Replacements in a minibinder against NfuA

The target is the Fe/S biogenesis protein NfuA from Teredinibacter turnerae.

Target sequence: MLNVTITDSAQTYLRELLEKQACEGIGIRMFVSNPGTPQAETCIAYCRPGEAEEADHVMELSGFNAYFEDRSVPFLDEAKVDYAPDKMGGQLTIRAPNSKMPKISDDSPIEDKINYVLYNEVNPGLASHGGNVSLERLTDDGMAILRFGGGCQGCSAVDMTLKQGVEKTLMERIPELAGVRDVTDHSDKSNAYY

Starting binder sequence: QNEATYQGTTLRKGRDENGRLALTVRHDMRSGSNTVLPYAEHVRLAPIYRGTLVIVEAPDDPDEASVVIAPLNDAARRIAEDFRRELERERQ

Here is the predicted structure of the unmutated complex.
Amino acid sequence: MLNVTITDSAQTYLRELLEKQACEGIGIRMFVSNPGTPQAETCIAYCRPGEAEEADHVMELSGFNAYFEDRSVPFLDEAKVDYAPDKMGGQLTIRAPNSKMPKISDDSPIEDKINYVLYNEVNPGLASHGGNVSLERLTDDGMAILRFGGGCQGCSAVDMTLKQGVEKTLMERIPELAGVRDVTDHSDKSNAYY
Amino acid sequence: QNEATYQGTTLRKGRDENGRLALTVRHDMRSGSNTVLPYAEHVRLAPIYRGTLVIVEAPDDPDEASVVIAPLNDAARRIAEDFRRELERERQ
């Protein structure tokens, strides 16, 4: 379902900009480049008559239409397009909180829930310590096999405390998860602690 | 060659007072609003899409971006492409 807000001030700014194109029926098209990655960027382009794609979602605005690339819609959830004046002029801004990682629901696959928690809650904290973690795989019995990277690869007491914190966070956020293991521990022993 | 005006939008490539690459986009708007995007060390250029240059400035908030849309004729496209190449060279 399309859930994008384009404010009245943004519509006024966009309408004037579109009028400069001297093109009847021109609108805008929104899409996300590199969706679902840290490099995701939400983009707006002109959409001339005939340029909309068959699967595009359409929003009728004041004096023009906005078109939305179908595959981008999940990444545009809760997005807001606004126009805010500043000292030297105004700026069109887009806030797209789900462009790099779409929202999940209770019905989402466990893998998606794990990736969401790693991206939003775990990796920001590990990055401040020079580390990161990713999901290597999920076992048939619900065990998350993680691969730690950067400064978090070792077995020092500090590293083990960080890894235990990651496990605790995942288990708290994802009750259906059976457990968490470091990919190294899984390869060595069947019941090793994460 | 460093500046092109097309459909009320002027695109200008240059350098700021500190010698850093700068791309300026001015819209001739009745509202009194002009979008002047000074260079920034965080400026990213989205792909050129159907003759439109989308400039995305990456602010401190990773979920929010300032967006500038510039229509492109052949002259403006050359300026945008030259700027992209120069920016990539300087960031290496």

All structures and binding effects here, however believable, are computed predictions rather than measurements.

The first variant changes binder Asp28 to Arg, Asn34 to Lys and Ala65 to Ser, and ties with the starting design in silico. Strand positions 28 and 65 keep their backbone hydrogen bonds to target Lys20 and Ile94, which need no particular side chain. Lys34 adds one to target Gly90, without net benefit. The starting design remains the incumbent.

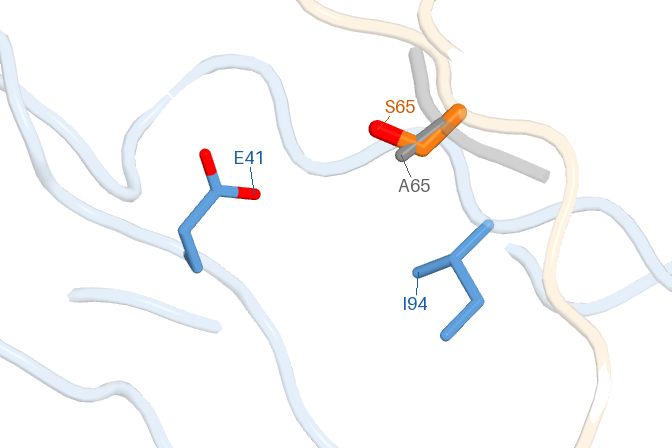
Ala65 to Ser near target Glu41 and Ile94, with the old side chain gray, the new one orange and target residues blue. Each close-up shows one of several predicted models, with close polar atoms joined by dashes; the description keeps to bonds found in a majority of the models.

Arg30 to Tyr with Asn34 to Gln is level with the incumbent by the score. The binder loop at 30 loses its backbone hydrogen bond to target Glu16, while Gln34 bonds to target Gly90 and rests against Gln91. Gain and loss may cancel.

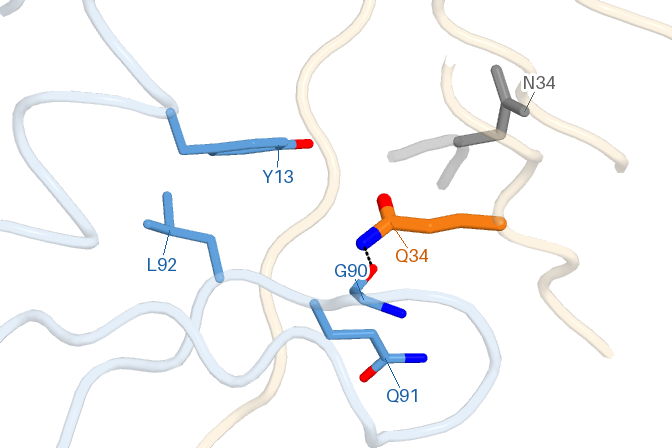
Asn34 to Gln, with the old binder overlaid on the new pose, near target Tyr13, Gly90 and Gln91.

Arg50 to His, Asp63 to Tyr and Pro71 to Ser together underperform badly in silico. The original residues held target Glu53 through a salt bridge, Ala96 through the backbone, and Gln21 and Tyr46 through packing, respectively. The new complex cannot be modelled reliably, so contacts cannot assign the blame.

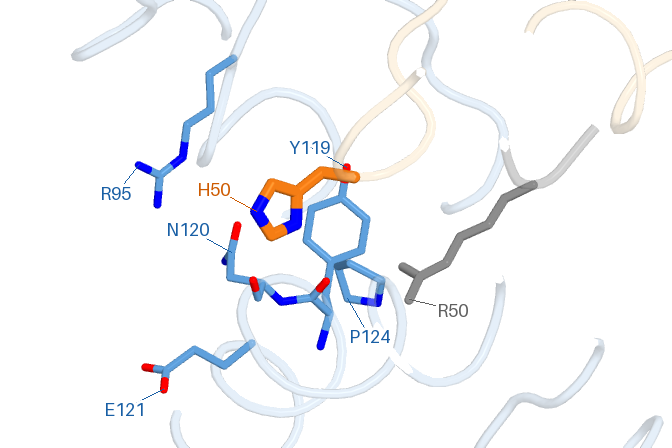
Arg50 to His, with the old binder overlaid on the new pose, and target Arg95, Tyr119 and Glu121.

With His27 to Met, Met29 to His and Thr35 to Lys, the design is predicted to bind worse. Strand position 27 now only grazes target Leu17, and loop position 29 leaves target Tyr13, Glu16 and Leu17 for Lys20. Poorer coverage of this helix may outweigh a new salt bridge from Lys35 to target Asp86.

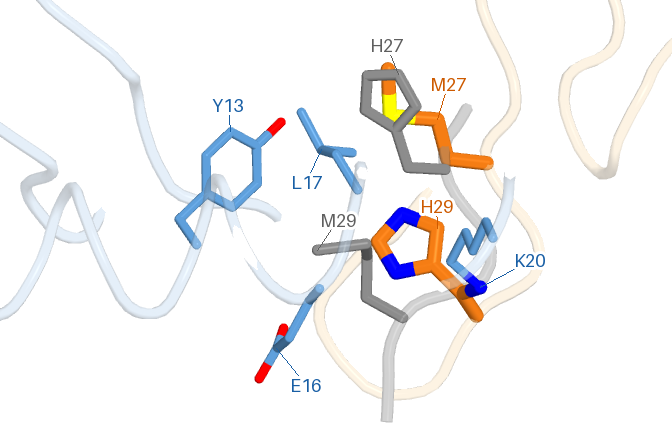
Met29 to His and His27 to Met beside target Tyr13, Glu16, Leu17 and Lys20.

Gln7 to Asn and Pro59 to Arg, both in loops, are far superior by the score, and this variant becomes the incumbent. The shorter amide at 7 hydrogen-bonds to target Gln21 itself, where Gln7 bonded to its backbone. Arg59 merely brushes target Gln91. These small differences do not explain so large a gain.

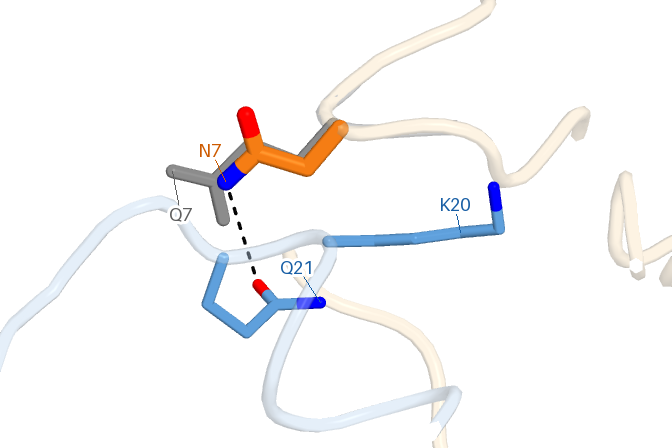
Gln7 to Asn beside target Lys20 and Gln21.

Thr24 to Ser, Ser31 to Gly and Glu64 to Val outperform the incumbent in silico and are carried forward. Ser24 and Gly31 make no lasting target contact, and loop residue Val64 lies against target Arg95 as glutamate did. Binder Val36, Leu45 and Val54 gain packing on target Gln91, Glu41 and Ala45, so the benefit may be indirect.

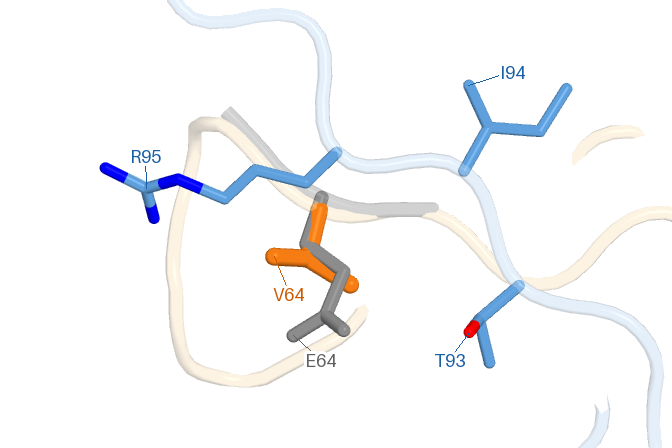
Glu64 to Val beside target Thr93, Ile94 and Arg95.

A variant with Asn34 to Glu, Tyr49 to Lys and Ala65 to Ser, all on strands, is predicted to bind far worse. Position 34 loses hydrogen bonds to target Tyr13 and Gly90. Position 49 gives up packing on target Phe31 and a hydrogen bond to target Arg29, whose charge may repel lysine. The binder shifts, although Ser65 keeps its backbone bond.

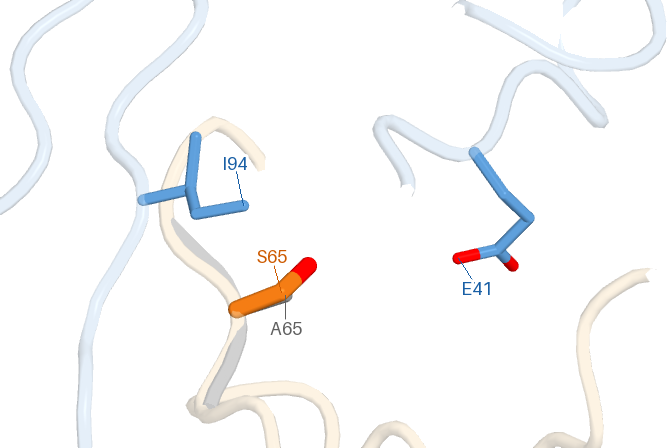
Ala65 to Ser with target Glu41 and Ile94.

Asp28 to Arg and Ala65 to Ser, now as a pair, are inferior by the score. Their own contacts hardly change, but binder Val36 and Glu57 lose their hold on target Gln91, and Leu45 leaves target Glu41. Both replacements were tolerated alongside Lys34 in the starting design, so their cost appears to depend on context.

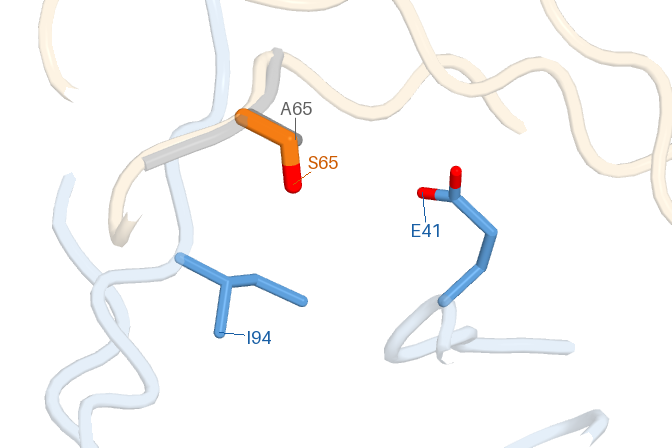
Ala65 to Ser near target Glu41 and Ile94.

Pro47 to Met, Glu57 to Arg and Arg84 to Ile are predicted to bind better, giving a new incumbent. Where proline only skimmed target Cys43, Met47 reaches from its strand to target Phe31, a suitable partner for a flexible nonpolar chain. Arg57 keeps the hydrogen bond to target Gln91, and helical position 84 stays off the interface. The new packing is a plausible cause, though it is not isolated.

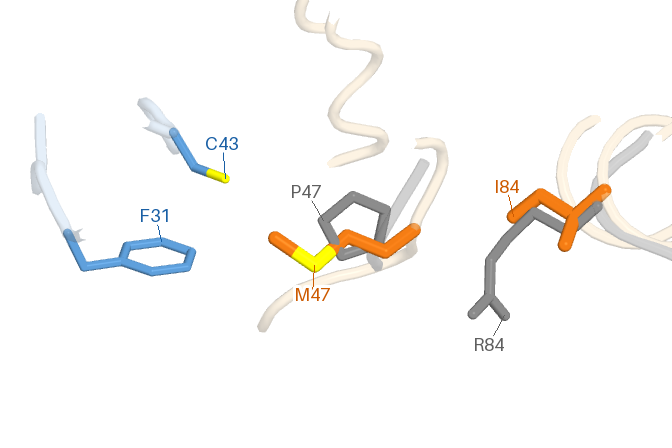
Pro47 to Met and Arg84 to Ile, with target Phe31 and Cys43.

Met29 to Arg with Tyr49 to Glu makes little difference in silico and is not kept. Binder Arg29 stays against target Tyr13, adding a salt bridge to Glu16 and a hydrogen bond to Tyr83. Glu49 loses the bond to target Arg29 but, unlike lysine, still covers target Phe31 and Ala45, suggesting that a ring is dispensable.

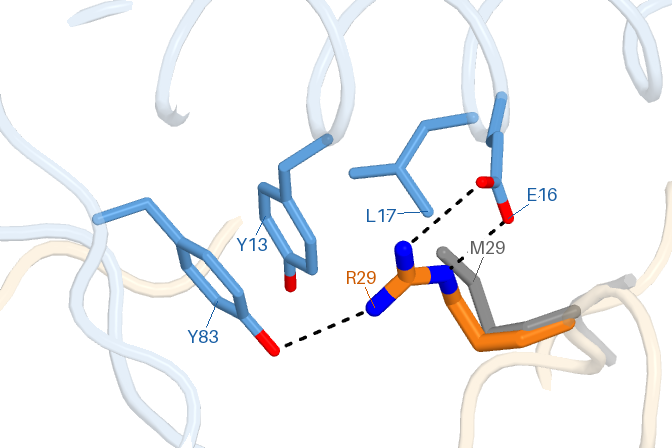
Met29 to Arg among target Tyr13, Glu16, Leu17 and Tyr83.

Asn7 to Arg, Met29 to Tyr and Ser66 to Leu underperform slightly in silico. Arg7 bonds to target Gln21 through its own backbone, and Tyr29 extends its packing to target Tyr83. Target Gln91 loses hydrogen bonds from binder positions 57 and 66. The extra packing may not repay the lost side-chain bonds.

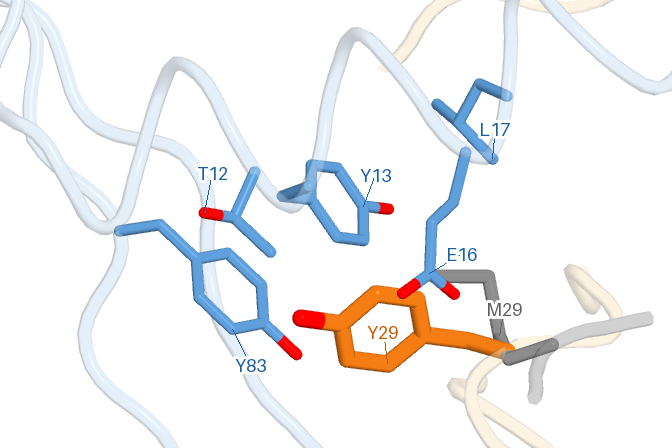
Met29 to Tyr among target Tyr13, Glu16, Leu17 and Tyr83.

Val56 to Leu, Asp61 to Gln and Val64 to Ser leave predicted binding about the same, and the incumbent stands. Leu56 touches target Glu41 as valine did. In the loop, Gln61 and Ser64 add hydrogen bonds to target Arg95 and Ile94, perhaps worth little where water competes.

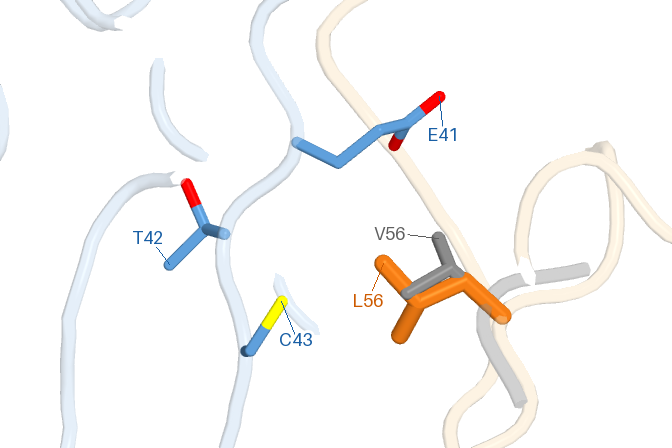
Val56 to Leu beside target Glu41, Thr42 and Cys43.

His27 to Tyr with Ser66 to Leu ties by the score and is set aside. Either ring at 27 covers target Leu17. Leu66 trades a hydrogen bond to target Gln91 for packing against Gln91 and Thr93, apparently an even exchange.

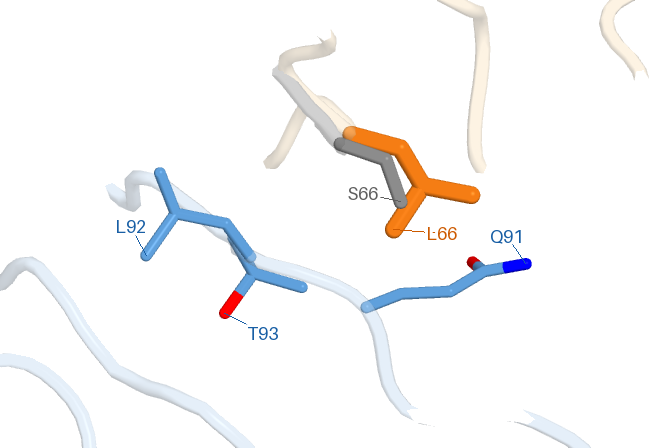
Ser66 to Leu beside target Gln91, Leu92 and Thr93.

Val36 to Gln and Met47 to Leu match the incumbent in silico without displacing it. Strand position 36 swaps packing on target Gln91 for a hydrogen bond to the Gly90 backbone. Leu47 scarcely reaches target Phe31, so that contact is either compensated or less important than it seemed.

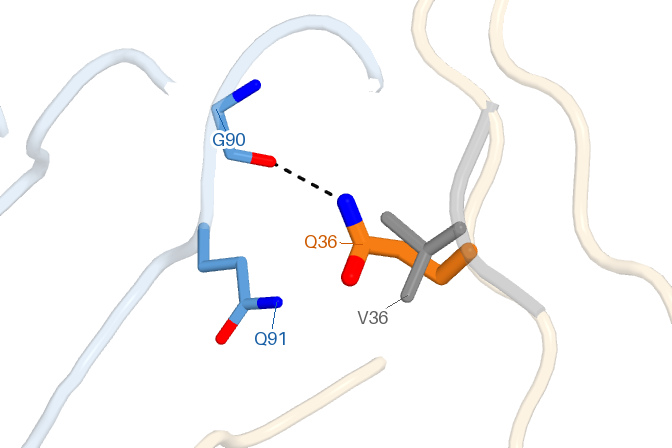
Val36 to Gln beside target Gly90 and Gln91.

Arg50 to Tyr, Asp63 to Trp and Ala65 to Trp give a variant predicted to bind worse. Trp63 reaches target Tyr119 and Asn123, and Trp65 lies against target Thr42, Ile94 and Ala96. However, loop positions 50 and 63 lose their salt bridges to target Glu53 and Arg95, which may matter more than the added aromatic surface.

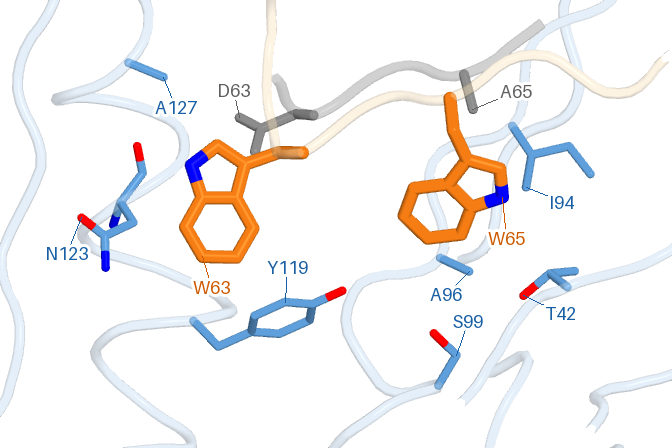
Asp63 to Trp and Ala65 to Trp with target Thr42, Ile94, Ala96, Tyr119 and Asn123.

Thr52 to Ser, Ala65 to Val and Ala70 to Trp, all on strands, are far inferior by the score. Thr52 sat against target Ala45 and Tyr46 and bonded to the Tyr46 backbone; serine, a methyl group smaller, keeps only a glancing contact. Val65 retains its backbone bond, and Trp70 hardly meets the target. The loss at 52 may be responsible, as may the added bulk.

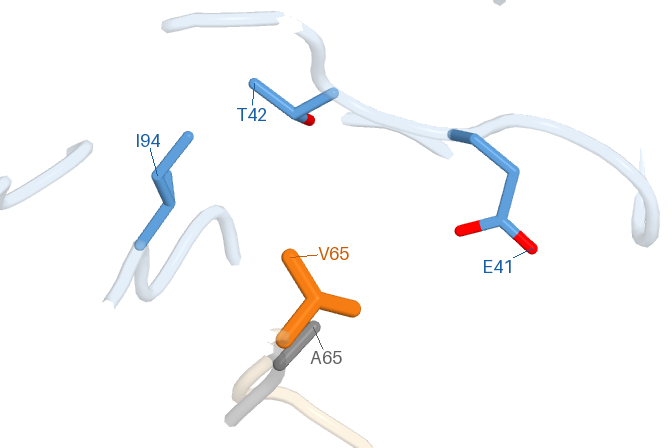
Ala65 to Val near target Glu41, Thr42 and Ile94.

The best design carries Gln7 to Asn, Thr24 to Ser, Ser31 to Gly, Pro47 to Met, Glu57 to Arg, Pro59 to Arg, Glu64 to Val and Arg84 to Ile. It is predicted to bind far better than the starting design, with a confidently modelled interface.

Final sequence: QNEATYNGTTLRKGRDENGRLALSVRHDMRGGSNTVLPYAEHVRLAMIYRGTLVIVRARDDPDVASVVIAPLNDAARRIAEDFIRELERERQ

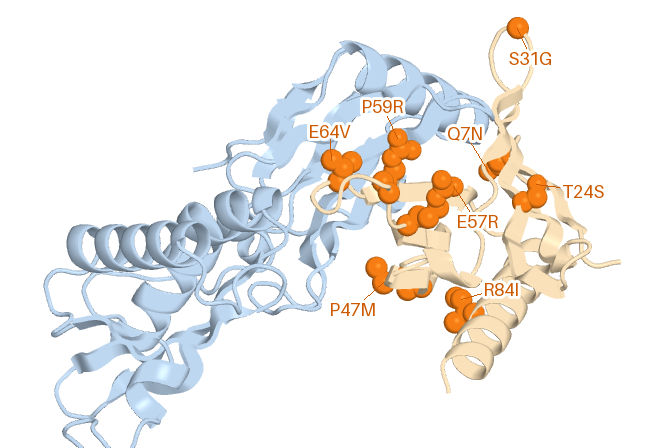
The final complex, with the target pale blue, the binder pale orange and side chains that differ from the start as orange spheres.

The predictions favor a binder strand whose backbone, at 65 and 67, pairs with target Ile94 and Leu92. Alanine suffices at 65. Nearby, they favor threonine at 52 against target Ala45 and Tyr46, nonpolar residues at 69 and 71 on that same tyrosine, and a side chain at 49 that covers target Phe31, possibly helped by Met47.

Along the target helix, the preferred arrangement has Asn7 at target Gln21, a ring at 27 over target Leu17, a long side chain at 29 across target Tyr13 and Glu16, and a neutral amide at 34. Binder Arg44, Arg50 and Asp63 complement the charges of target Glu41, Glu53 and Arg95.

Since replacements came in groups, the cautions are tentative. The predictions disfavor lysine at 49, serine at 52, uncovering the target helix, and trading loop salt bridges for bulky aromatics.